# Designing a minibinder against a PqqD family protein

Our target is a PqqD family protein from Gammaproteobacteria.

Target sequence: MEHAHYFKRNAVYKAEGESISVVNVHENNTLTPLDPWMAMVVSLADGQHTIAQLIQHITALYPEGAPDNLVETIESVITRLIESEVIELTVRPSLLPYYLRMPMDEQDPKQATEMMIKDGFIQSELKQ

Starting binder: SKSLLEKLIKIAIKILKFPLRFIKSKEDRIKIIEKYFEWKYNYNFSEEEKKKVIEKIEEYLKKQ

Predicted starting complex, target first:
Amino acid sequence: MEHAHYFKRNAVYKAEGESISVVNVHENNTLTPLDPWMAMVVSLADGQHTIAQLIQHITALYPEGAPDNLVETIESVITRLIESEVIELTVRPSLLPYYLRMPMDEQDPKQATEMMIKDGFIQSELKQ
Amino acid sequence: SKSLLEKLIKIAIKILKFPLRFIKSKEDRIKIIEKYFEWKYNYNFSEEEKKKVIEKIEEYLKKQ
């Protein structure tokens, strides 16, 4: 895994309630809860930071020393999030669209839906 | 803006609840939230805001 790559969200997430969840906007906003590791990585996946910066950030959460397997754990979490299309790696930083920038709870639903349709993230339900 | 900051603090505590449970020091707990806000919002807490963050961490952990 290239640690100089940036990581960004490709899925809407929701922070309201007991757990952090990915929102499937194609399936009536069904929620997939994330374990704490996945939730942390997804919440930090703004497209403005590298995997190296993520490793450094999480390492700093252990004032008495990080576990020996920390890097392997982070890489495993990222790999699983890539496989589920929740996160994507990029060679350059990128700006997230409105609906991916903040949790769904903090968004204007009409603005989010309009921008998702404009970007082709979801399809309009209009029929002729 | 003040109620938005409090909402964002509560969300951050929820996201980081697992590391917060393993860290006993108040100083280290506040550092976790400080680093998260710098990363996500490019925001640095004032000393008065740090006291409020500590209170909210303790409130959250008591209820869990």

Every structure and binding outcome here is computed, and nothing has been measured.

## The binder's first helix

We begin with isoleucine 15 to leucine, a mutant to drop, since it is predicted to bind worse than the starting design, our reference. The binder's Ile15 rests against the target's Ile20 and Ser43, whereas the mutant cannot be placed reliably. Leucine is similarly greasy and the same size, so the position of the branch may matter.

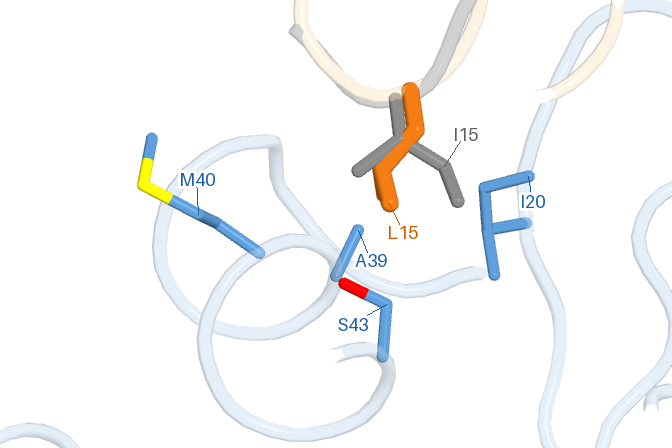
Isoleucine 15 to leucine, overlaid on the reference pose, with the old side chain gray, the new one orange, and target Ile20, Ala39, Met40 and Ser43 blue. Throughout, dashed lines are the polar contacts of just the one model drawn; some don't hold up in repeat predictions, and the text doesn't count them.

Changing isoleucine 15 to serine along with leucine 16 to glutamate probably impairs binding, and by a large predicted margin. The binder's Leu16 normally lies against target Met40. With both positions polar, no convincing complex emerges, perhaps because a hydrophobic patch is gone, though we cannot divide the blame.

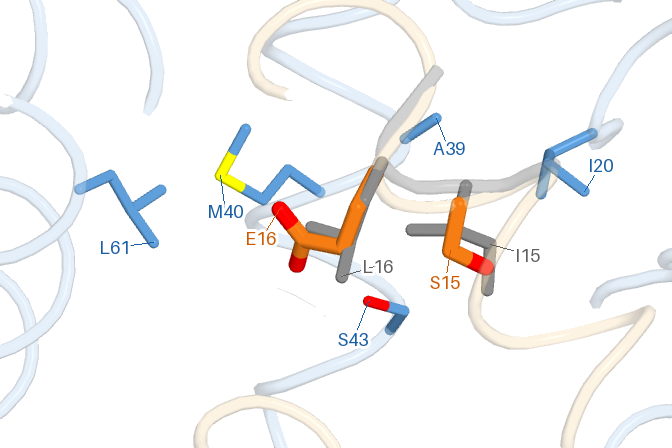
Isoleucine 15 to serine and leucine 16 to glutamate, overlaid on the reference pose near target Ile20, Met40 and Ser43.

With leucine 16 to glycine, the binder may well hold on less avidly, the prediction says. Its placement becomes uncertain. Glycine offers target Met40 no side chain, and may also loosen the helix.

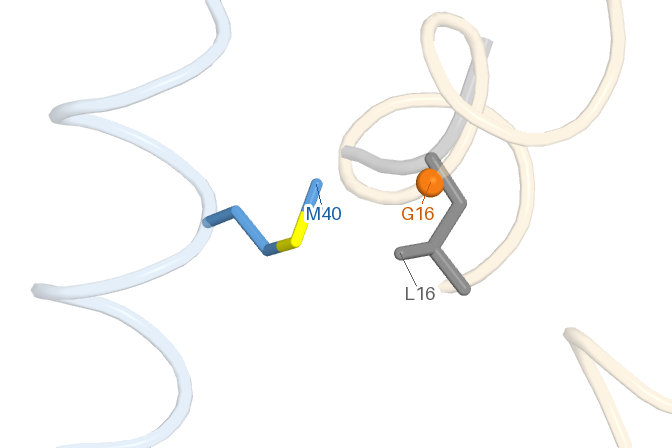
Leucine 16 to glycine, overlaid on the reference pose beside target Met40.

Now take leucine 8 to arginine. In predicted binding, this mutant is greatly improved, and it becomes the reference. Leucine only grazes the target's Glu106, while the long, positive arginine forms a salt bridge with it, a likely source of the gain. The binder's Leu4 also meets Glu106, its Lys7 pairs with target Asp105, and its Tyr41 reaches target Met102, although its Lys14 loses a hydrogen bond to the backbone of target Ala15.

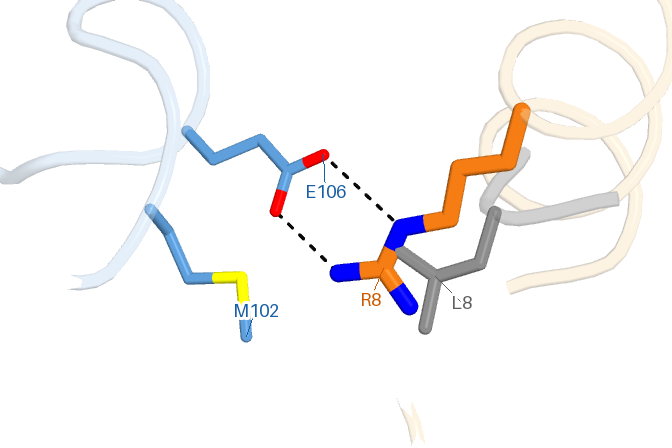
Leucine 8 to arginine, with target Met102 and Glu106.

## The binder's second helix

Tryptophan 39 to serine is one to discard, with far weaker binding expected. Consider what the binder's Trp39 does: it nestles among the target's Phe7, Leu44, His49, Gln53, Leu54 and His57, and hydrogen-bonds to the Leu44 backbone. Little serine presumably leaves that pocket empty, and the mutant finds no dependable position.

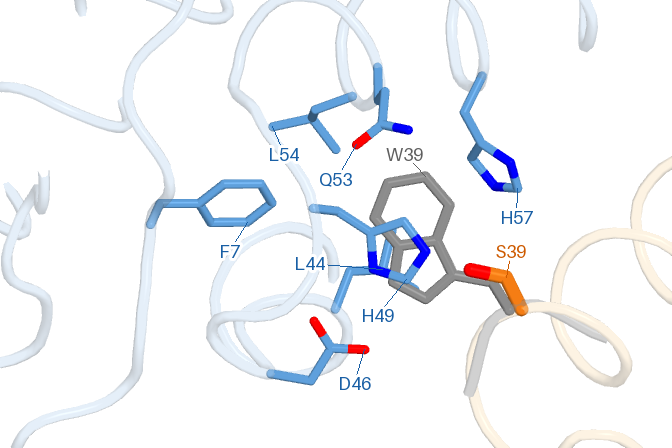
Tryptophan 39 to serine, overlaid on the reference pose among target Phe7, Leu44, His49 and His57.

Lysine 35 to leucine is predicted to improve binding, so we carry it forward. Lysine merely brushes the target's His57 and Ala60, but leucine settles against Ala60, whose methyl group plausibly prefers a nonpolar neighbor. Meanwhile, binder Lys7 switches from target Asp105 to Glu16, binder Lys14 recovers its lost hydrogen bond, and binder Leu16 meets target Leu61. Binder Tyr36 slips off target Ser43.

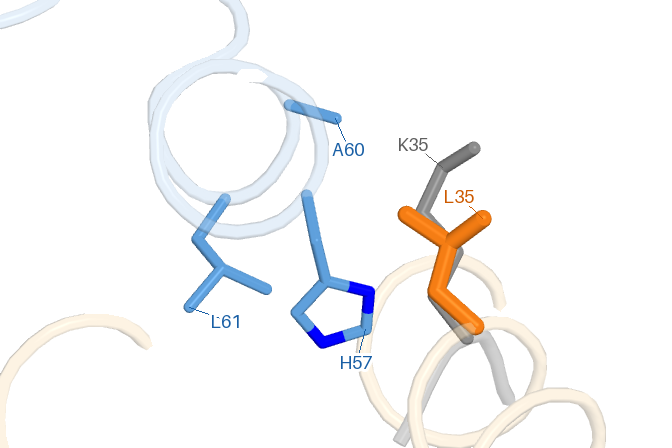
Lysine 35 to leucine, with target His57, Ala60 and Leu61.

## Around the target's Leu61 and Pro36

With leucine 16 to lysine and aspartate 28 to threonine, we expect the binder to hold on far less avidly. Position 28, in the second helix, touches target Pro63 either way. Position 16 trades its contact with target Leu61 for a hydrogen bond to target His57, and binder Ile15 loses target Met40. A charge in greasy surroundings is the likelier culprit, but neither mutation is tested alone.

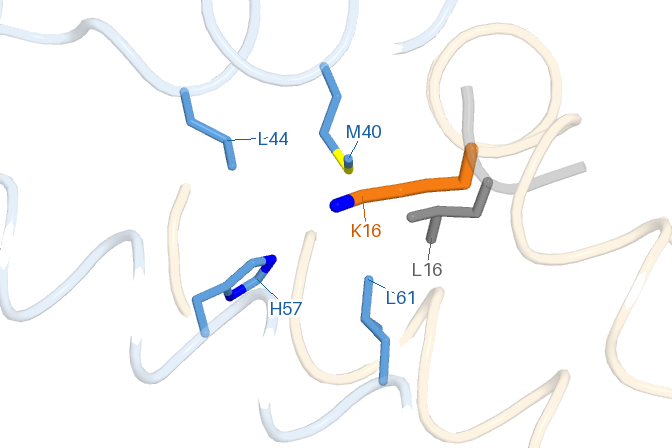
Leucine 16 to lysine, with target Met40, Leu44, His57 and Leu61.

Next we pair phenylalanine 18 to isoleucine with lysine 52 to isoleucine. Modelled binding is improved, and both join the reference. Position 18, in the first helix, still leans on target Pro36, while position 52, in the third, has no lasting target contact before or after. Binder Lys17 now reaches Pro36 too, and binder Pro19 and Phe22 meet target Tyr62. A smaller residue 18 may let its neighbors approach, though we cannot credit either mutation separately.

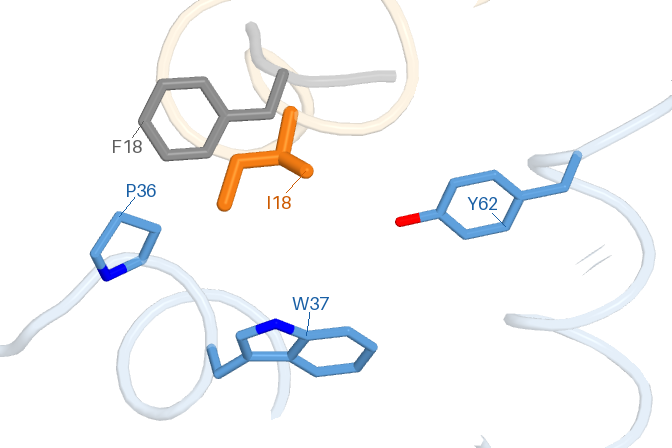
Phenylalanine 18 to isoleucine, with target Pro36, Trp37 and Tyr62.

## The aromatic residues of the second helix

Tryptophan 39 to lysine is a mutant we drop, as its computed binding is far worse. No trustworthy arrangement is found. Lysine is long, but seemingly cannot replace a broad ring that fills the pocket and, in this reference, hydrogen-bonds to both the target's His49 and its Leu44 backbone.

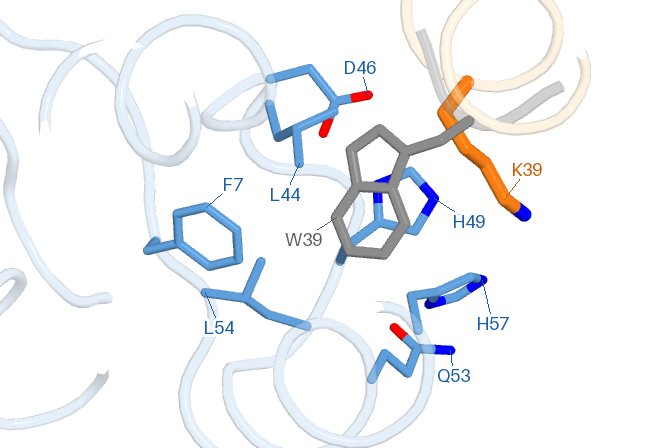
Tryptophan 39 to lysine, overlaid on the reference pose among target Phe7, Leu44, His49 and His57.

Tyrosine 41 to asparagine probably impairs binding severely, going by the prediction. Tyrosine lies against the target's Met102, whereas the short, polar asparagine keeps no stable contact. The whole binder shifts, and its Lys7 and Leu16 lose target Glu16 and Leu61, suggesting that the ring helps hold it in place.

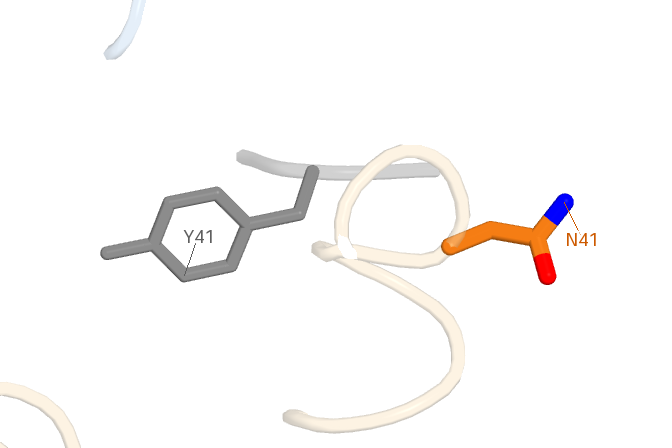
Tyrosine 41 to asparagine, with the reference binder overlaid on the mutant's pose.

With tyrosine 41 to methionine, the modelled binder may well attach less avidly. Methionine only skims target Met102, and binder Lys7 moves from target Glu16 to Asp105. The penalty is smaller than with asparagine, so hydrophobic character seems to replace part of what the ring provides.

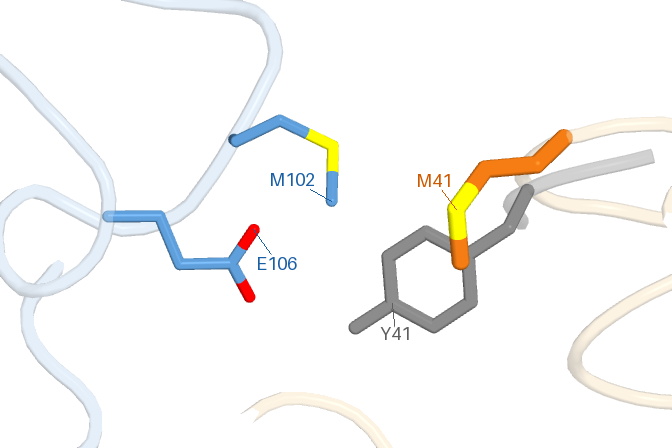
Tyrosine 41 to methionine, with target Met102 and Glu106.

## The target's loops and the tryptophan pocket

What about phenylalanine 22 to lysine with isoleucine 32 to alanine? Predicted binding is essentially unchanged, and the reference stays. In the first helix, lysine preserves the contact with target Tyr62, presumably through its hydrocarbon stem. In the second, alanine scarcely reaches isoleucine's partner, target Leu61. New contacts, including binder Leu16 with target Met40 and binder Ile18 with target Trp37, may compensate.

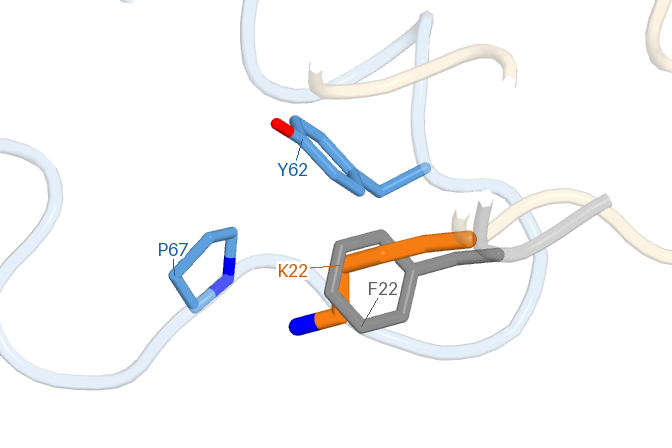
Phenylalanine 22 to lysine, with target Tyr62 and Pro67.

Lysine 7 to phenylalanine brings no real gain or loss in computed binding, so we leave it behind. The salt bridge to target Glu16 disappears, but the ring lies against both Glu16 and target Asp105, perhaps an even trade.

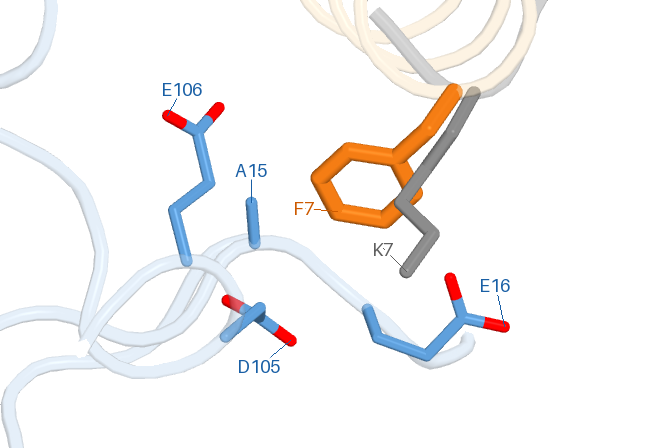
Lysine 7 to phenylalanine, with target Ala15, Glu16, Asp105 and Glu106.

Tryptophan 39 to serine, now made in the current reference, is predicted to impair binding greatly. Again the binder cannot be placed with any assurance, so the mutations adopted since apparently cannot make up for an empty pocket.

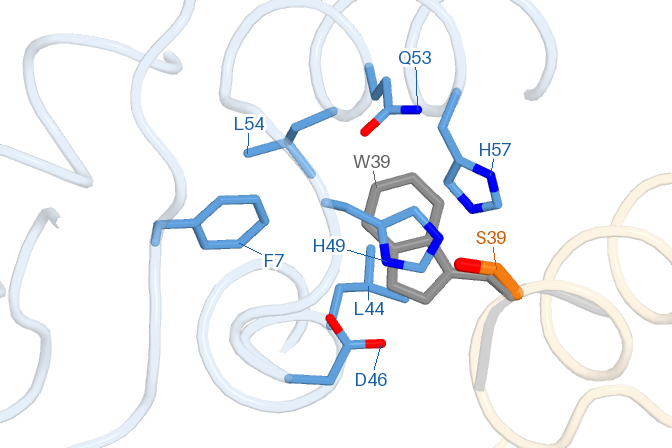
Tryptophan 39 to serine, overlaid on the current reference pose among target Phe7, Leu44, His49 and His57.

## The two ends of the first helix

With isoleucine 18 to valine, the binder is expected to hold on much as before, and we keep isoleucine. Both branched side chains touch target Pro36, so the extra carbon seems dispensable.

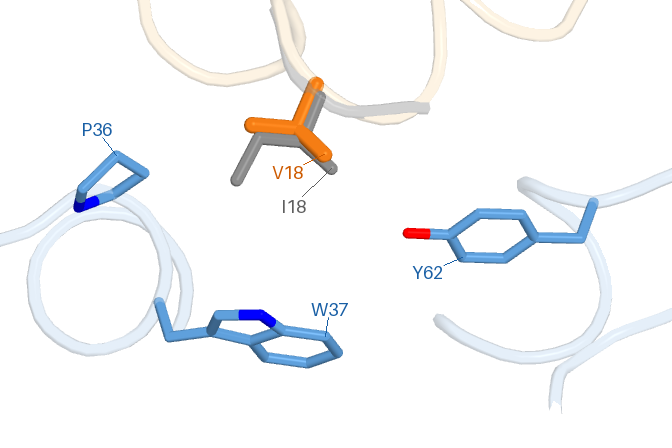
Isoleucine 18 to valine, with target Pro36, Trp37 and Tyr62.

Now we combine lysine 7 to asparagine with proline 19 to serine. In predicted binding, this mutant is impaired. The salt bridge to target Glu16 gives way to a hydrogen bond. Proline sits against target Leu61 and Tyr62, but serine hardly reaches Leu61, and binder Lys17 and Phe22 lose target Pro36 and Tyr62. Since position 7 tolerates phenylalanine, losing proline may matter more, though the pair cannot settle that.

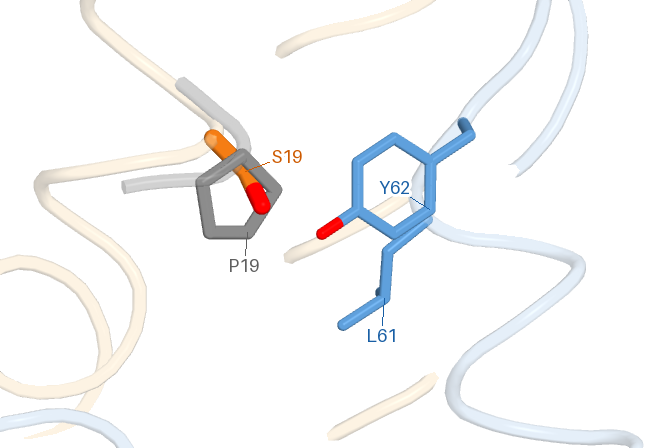
Proline 19 to serine, with target Leu61 and Tyr62.

## The interface as a whole

The best design carries leucine 8 to arginine, phenylalanine 18 to isoleucine, lysine 35 to leucine and lysine 52 to isoleucine. Its interface is confidently modelled, and it is predicted to bind far better than the start.

Final binder: SKSLLEKRIKIAIKILKIPLRFIKSKEDRIKIIELYFEWKYNYNFSEEEKKIVIEKIEEYLKKQ

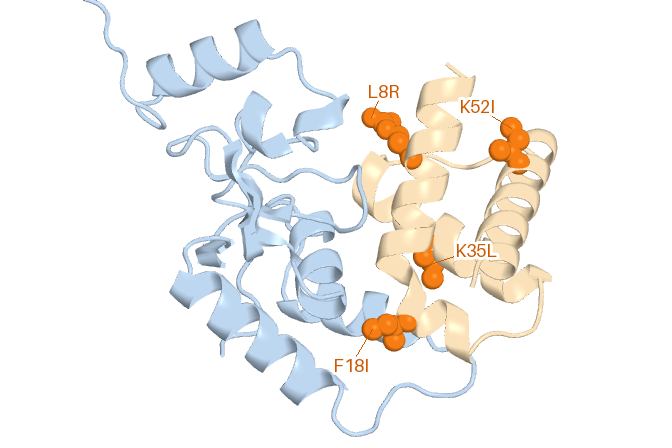
The final complex, with the target pale blue, the binder pale orange, and side chains that differ from the start as orange spheres.

So what does this target want? The predictions favor a binder with tryptophan at 39, filling the pocket around target Leu44 and His49, tyrosine at 41 against target Met102, and arginine at 8 opposite target Glu106. They also favor nonpolar side chains across the middle: isoleucine at 15, leucine at 16 and 35 and, less certainly, proline at 19 and isoleucine or valine at 18. Binder positions 7, 22 and 32 appear more forgiving. The predictions argue against giving up the rings at 39 and 41, putting polar residues at 15 and 16, or assuming that one hydrophobic shape can stand in for another.